# Substitutions in a helical minibinder against a DUF2267 protein

The starting design is a 68-residue minibinder that lays two helices across a largely helical surface of a DUF2267 domain-containing protein from Halobacteria.

Target sequence: MERESILDGIQRRATFDSRWEAERAVLATLRTLGEYVSEKQVDKLATRLPPQFGDALTERSGRSPRSYSVDGFVVRVAQREGHDVSTTEALVHVRATLATLADLDLQVELAEVRKQLPEEFETLFGTQGLRAE

Starting design: DDEEEIEYLEEELRALIQLLEQLLKRLKAAGDGDNEANKERLRRVIFLIIKQIPYVIAKLAKKIRRQQ

Along binder helix 1, Glu4 and Tyr8 meet target Arg12, Glu12 pairs with target Arg95, Leu19 and Leu23 rest against target Thr123, and Arg26 reaches target Glu119 and Glu122. Helix 2 sets Leu48, Gln52 and Tyr55 against the target stretch from Thr88 to Val92. All structures and outcomes here come from computational prediction of the interface, and none is measured.

## Trial 1: Y8F and L19I

With Y8F and L19I installed, the design is predicted to be a better binder. Phe8 lacks the tyrosine hydroxyl but still lies against target Arg12 and Arg13, and Ile19 takes over the contact with target Thr123. Since the partners are unchanged, a subtle improvement in fit at either helix 1 position may be responsible. Both substitutions carry forward into the running best.

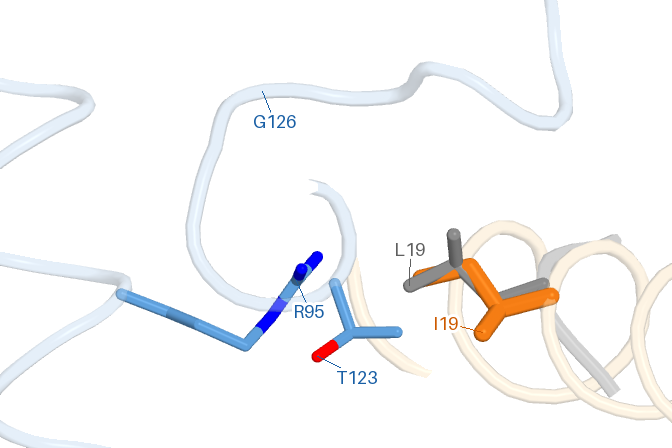
L19I, with the old side chain in gray, the new one in orange, and target Arg95, Thr123 and Gly126 in blue. Throughout, dashed lines are the polar contacts of just the one model drawn; the text goes by what most predictions agree on, which may be fewer bonds.

## Trial 2: R26L and K39A

The R26L and K39A pair severely compromises predicted affinity. Leucine cannot replace the salt bridge from Arg26 to target Glu119 and finds no lasting partner. Position 39, on helix 2, has no stable target contact before or after, so the lost bridge is the likelier cause. Neither substitution is kept.

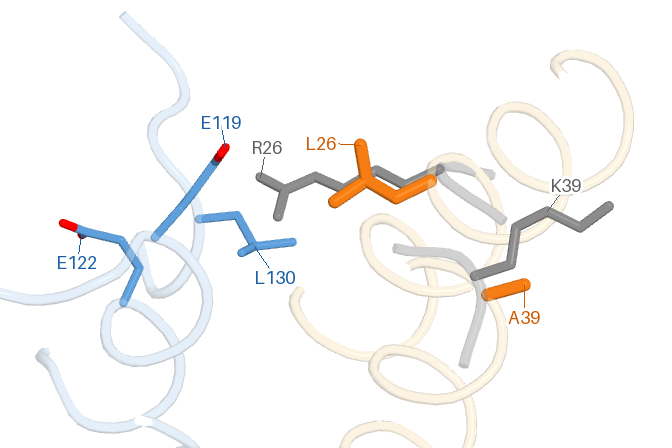
R26L and K39A, shown with target Glu119, Glu122 and Leu130.

## Trial 3: I19L

The I19L variant's affinity is estimated to be lower than that of the running best. Restoring leucine shifts the side chain's contact from target Thr123 to Leu130. Isoleucine branches closer to the backbone, which may suit the surface around that threonine. Ile19 stays, and it probably contributes to the gain in trial 1.

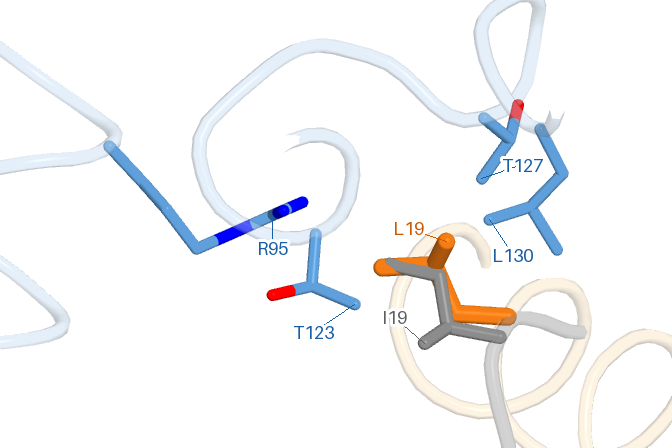
I19L among target Arg95, Thr123, Thr127 and Leu130.

## Trial 4: R26K and R44H

The variant carrying R26K and R44H is expected to bind the target less well. Lys26 preserves the salt bridge to target Glu119, while His44 on helix 2 gives up a marginal contact with target Asp71. Lysine may be a poor stand-in for arginine's broad guanidinium group, or position 44 may prefer a positive charge. The trial cannot separate these, and both substitutions are dropped.

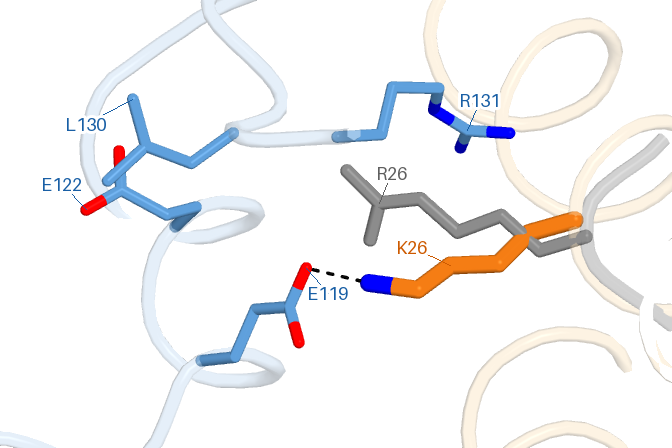
R26K beside target Glu119, Glu122, Leu130 and Arg131.

## Trial 5: Q52V and K59Y

Introducing Q52V and K59Y leaves predicted affinity about the same. Val52 still touches target Thr88 and Leu91 but cannot make glutamine's hydrogen bond to the threonine backbone. Further along helix 2, Tyr59 trades a hydrogen bond with target Thr15 for packing. Either these bonds matter little or other changes compensate, such as a new hydrogen bond from Tyr55 to target Glu89. The running best is unchanged.

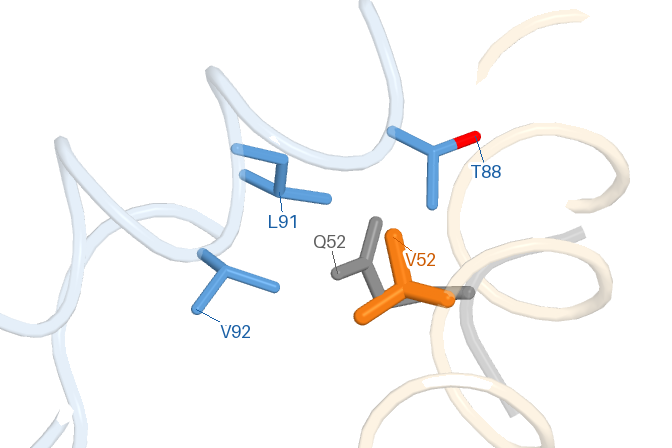
Q52V with target Thr88, Leu91 and Val92.

## Trial 6: R26N and Q52Y

The R26N and Q52Y variant is predicted to bind far less tightly than the running best. No reliable bound arrangement emerges, so its contacts cannot be read. Neutral asparagine cannot form a salt bridge with target Glu119, and tyrosine may be too bulky beside target Thr88 and Leu91. Either could contribute, and neither is kept.

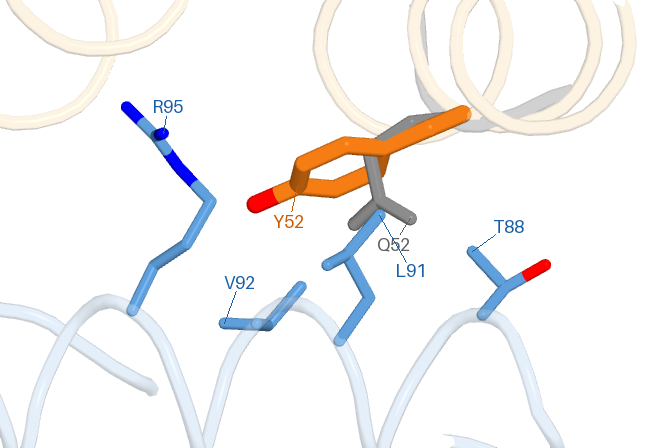
Q52Y near target Thr88, Leu91, Val92 and Arg95.

## Trial 7: E12D

With E12D installed, the design is modelled as a weaker binder. Asp12 retains the salt bridge to target Arg95, so charge pairing alone does not account for the result. The shorter side chain may force a small shift of the binder, consistent with Glu5 losing target Thr15 and Gln52 losing its packing against target Thr88. The substitution is discarded.

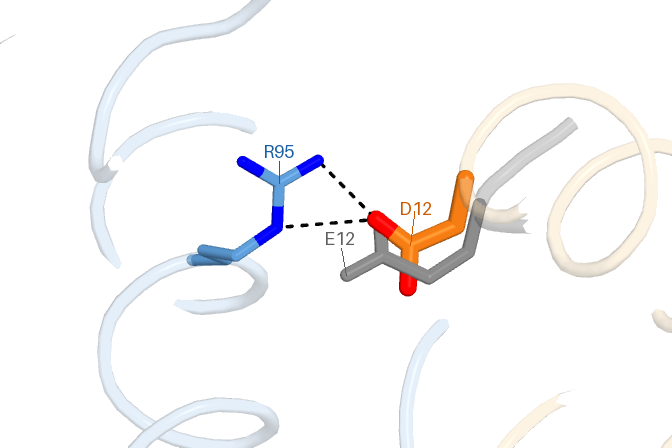
E12D facing target Arg95.

## Trial 8: Y55D and K63F

Together, Y55D and K63F sharply reduce predicted affinity, and the binder can no longer be placed with confidence. In the running best, Tyr55 covers target Thr88, Glu89 and Val92, while Lys63 touches target Thr15. Aspartate removes the ring and would bring a negative charge near target Glu89. That is a plausible cause, though Phe63 may share the blame. Both are set aside.

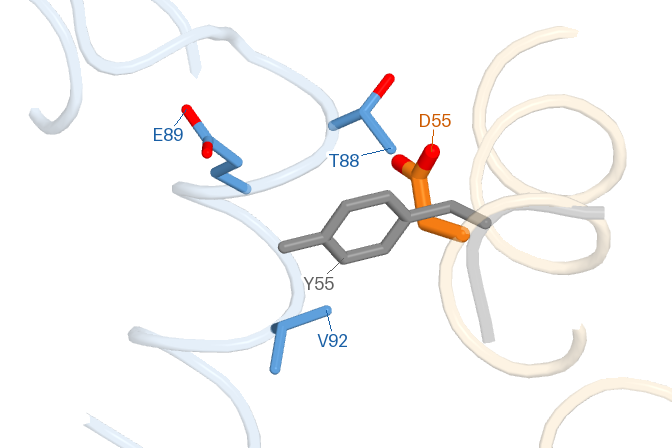
Y55D, overlaid on the earlier design's pose, with target Thr88, Glu89 and Val92.

## Trial 9: R26L

The R26L variant's affinity is estimated to be far below that of the running best. The salt bridge to target Glu119 again disappears, and leucine makes no stable contact in its place. This substitution alone is enough for a loss like that in trial 2, suggesting that this acidic patch needs a positive partner. Arg26 stays.

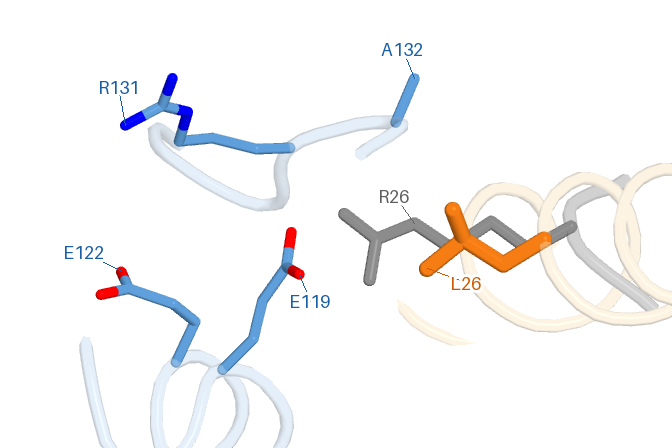
R26L with target Glu119, Glu122, Arg131 and Ala132.

## Trial 10: A15G, Q22F and V45A

The variant combining A15G, Q22F and V45A is expected to bind better. Phe22 lies against target Glu122, where glutamine had no lasting contact. Ala45 keeps target Glu120 but loses target Val70, and Gly15, like alanine, only grazes the target. The ring adds contact surface, and the smaller residues may let the helices settle closer, as Leu23 now meets target Glu120 and Arg41 meets target Ser69. All three carry forward, with their separate contributions unknown.

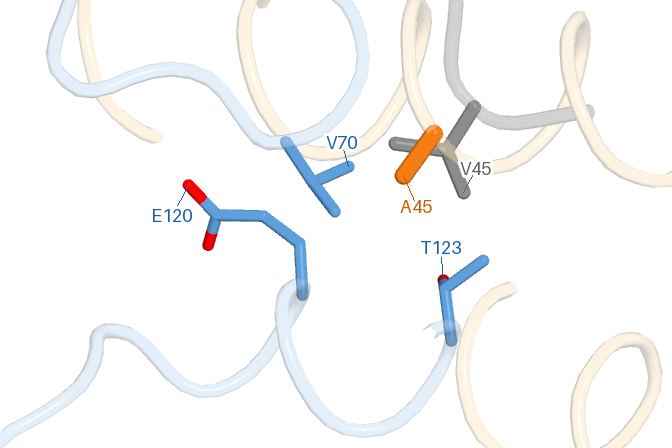
V45A beside target Val70, Glu120 and Thr123.

## Trial 11: E12H and R44K

Introducing E12H and R44K increases predicted affinity. His12 replaces the salt bridge to target Arg95 with a hydrogen bond, still lies against that residue, and also reaches target Leu91. Lys44 stays against target Asp71 without arginine's salt bridge. Elsewhere, Glu5 gains a backbone-to-backbone hydrogen bond with target Arg12. Improved fit may outweigh the lost charge pairs, and the substitutions are kept together.

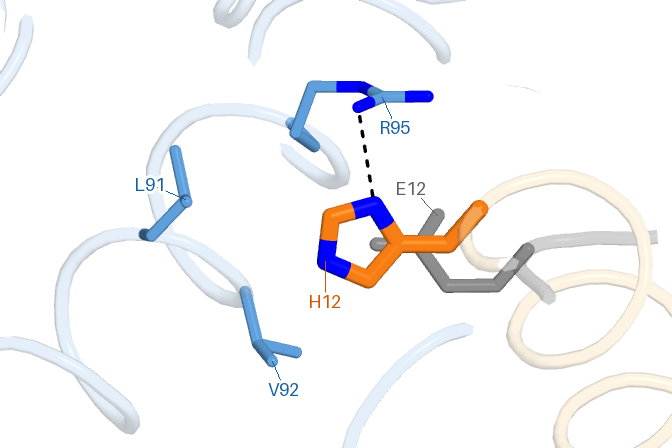
E12H with target Leu91, Val92 and Arg95.

## Trial 12: Q18V

The Q18V variant is computed to bind more tightly than the running best. Gln18, midway along helix 1, only brushes target Thr127, whereas valine sits firmly against it. A compact nonpolar side chain plausibly suits the threonine's methyl group and gives up less flexibility on binding. Val18 carries forward.

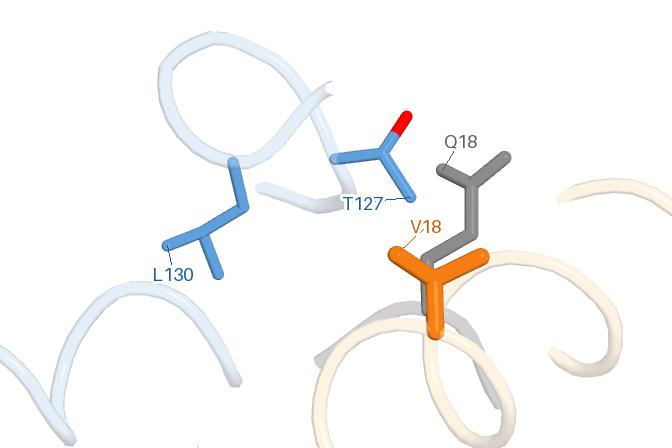
Q18V next to target Thr127 and Leu130.

## Trial 13: F8L and I19L

With F8L and I19L installed, the design is predicted to be a much poorer binder. Phe8 spans target Arg13, Arg95 and Ala96, but Leu8 reaches only target Arg12 and Arg13, and Glu5 loses its backbone hydrogen bond. Leu19 spreads onto target Glu122, Thr127 and Leu130 while leaving target Gly126. That wider contact does not rescue the pair, and neither is kept.

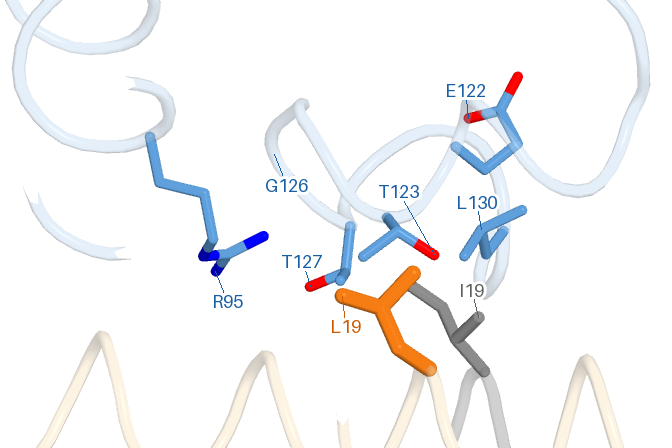
I19L amid target Glu122, Thr123, Gly126, Thr127 and Leu130.

## Trial 14: I19L and R41S

The I19L and R41S pair lowers predicted affinity. Leu19 keeps target Thr123 but exchanges target Gly126 for Glu122. On helix 2, Ser41 offers only a hydrogen bond to target Glu120, where arginine supplies a salt bridge and packing that extends to target Ser69. Leucine is already unfavorable in trial 3, so the cost of serine is uncertain. The running best stands.

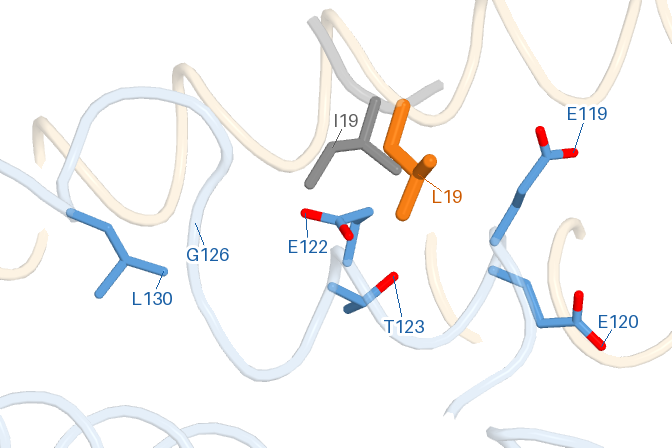
I19L with target Glu119, Glu120, Glu122, Thr123 and Gly126.

## Trial 15: F8L and E21A

The affinity of the F8L and E21A variant is estimated to be lower than that of the running best. Leu8 again loses target Arg95 and Ala96. Ala21 comes just within reach of target Ala132, whereas glutamate has no regular partner. The missing ring is the more likely cause, and both substitutions are dropped.

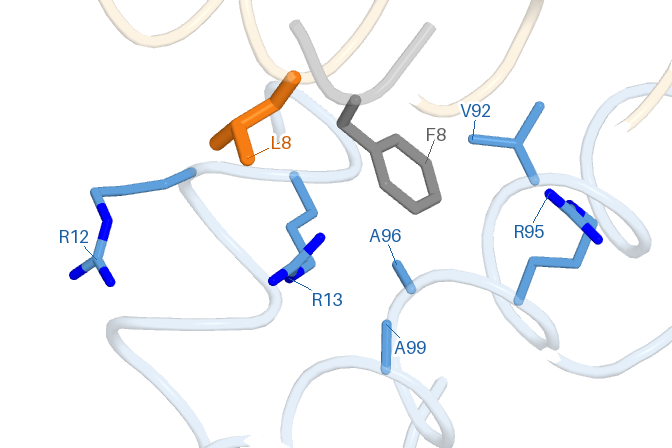
F8L among target Arg12, Arg13, Arg95 and Ala96.

## Trial 16: F8Y

The F8Y variant is expected to bind much more weakly. Tyr8 holds on to target Arg13 but loses target Arg95 and Ala96, and Glu4 and Glu5 lose contacts with target Arg12. The only chemical difference is a hydroxyl, which may be hard to accommodate where the phenylalanine ring sits. Phe8 stays.

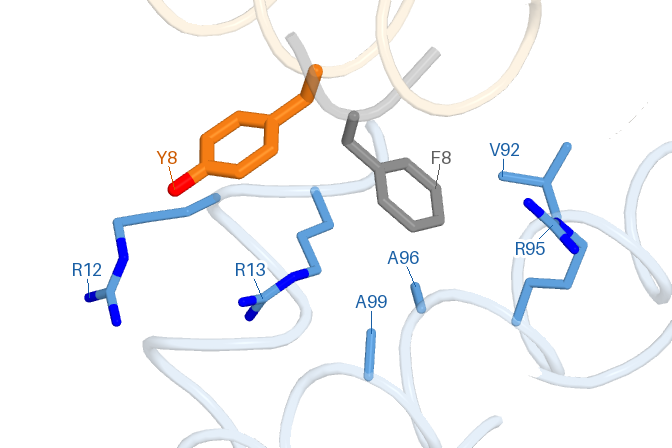
F8Y with target Arg12, Arg13, Val92, Arg95 and Ala96.

## Trial 17: L42T and K59L

Introducing L42T and K59L leaves computed affinity essentially unchanged. Thr42 gives up only a glancing contact with target Glu119, and position 59 has no persistent partner as either lysine or leucine. Both helix 2 positions appear peripheral in this design, which would explain the tolerance. Neither substitution is adopted.

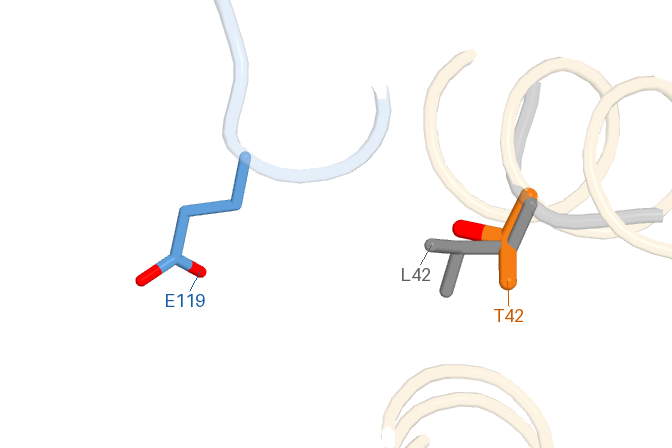
L42T near target Glu119.

## Trial 18: F8L

The F8L variant is predicted to bind far less tightly than the running best. On its own, leucine reproduces the loss of target Arg95 and Ala96 and of the backbone bond between Glu5 and target Arg12. The flat ring seems to seat the start of helix 1, and Phe8 is retained. The contacts do not clearly explain why the loss is milder alongside E21A in trial 15.

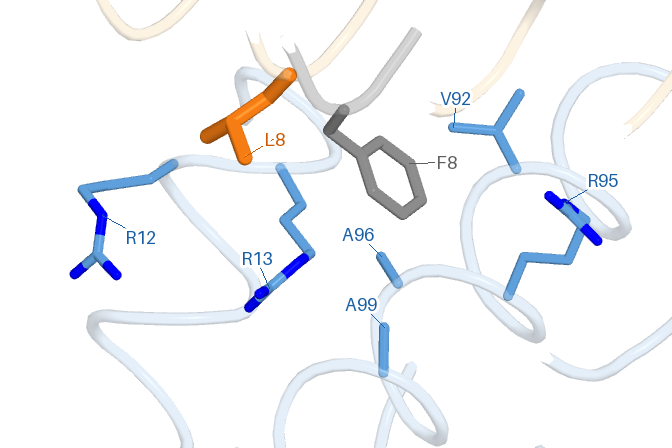
F8L beside target Arg12, Arg13, Arg95, Ala96 and Ala99.

## Trial 19: E11M and L48A

With E11M and L48A installed, the design is predicted to be a far weaker binder, with no dependable placement on the target. Glu11 only skims target Arg95, whereas Leu48 fills the space by target Val70, Asp71 and Leu91. Alanine would leave this largely nonpolar patch uncovered, which is the likelier cause, although methionine is not tested separately. Neither is kept.

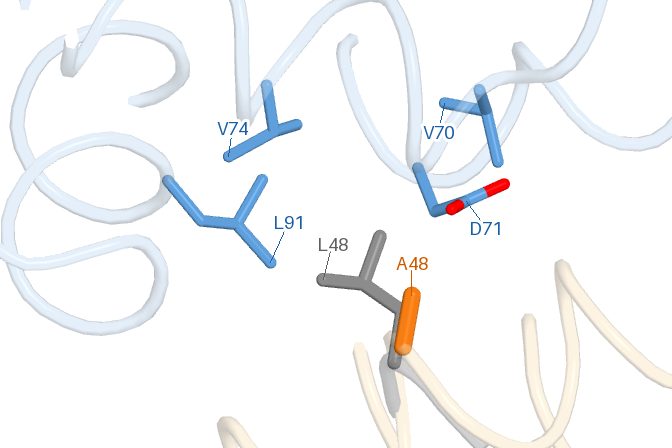
L48A, overlaid on the earlier design's pose, with target Val70, Asp71, Val74 and Leu91.

## The resulting design

The overall best is the design from trial 12, carrying Y8F, E12H, A15G, Q18V, L19I, Q22F, R44K and V45A. It is predicted to bind far better than the starting design, and its interface is modelled with confidence.

Final sequence: DDEEEIEFLEEHLRGLIVILEFLLKRLKAAGDGDNEANKERLRKAIFLIIKQIPYVIAKLAKKIRRQQ

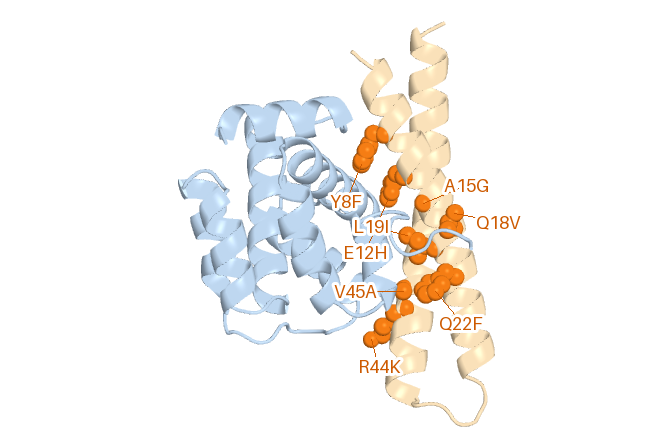
The final complex, with the target in pale blue, the binder in pale orange, and side chains that differ from the start as orange spheres.

## What this target wants from a binder

The clearest preferences lie on binder helix 1, where single substitutions isolate them. The predictions favor phenylalanine at position 8, between target Arg13, Arg95 and Ala96. They favor the beta-branched Val18 and Ile19 against target Thr127 and Thr123, respectively, and Arg26 paired with target Glu119.

Evidence elsewhere comes from combined substitutions and is less certain. It favors His12 against target Leu91 and Arg95 together with Lys44, and an aromatic Phe22 together with the small Gly15 and Ala45. On helix 2, it supports keeping a positive Arg41 by target Glu120, a nonpolar Leu48 by target Val70 and Leu91, and the Tyr55 ring over target Thr88 and Val92. Positions 42 and 59 appear tolerant.

The predictions argue against leucine or tyrosine at position 8, aspartate at 12, leucine at 19 and a neutral side chain at 26. More tentatively, they disfavor alanine at 48 and aspartate at 55. Shape appears to matter as well as charge on this surface, since even an added hydroxyl or a moved branch lowers predicted affinity.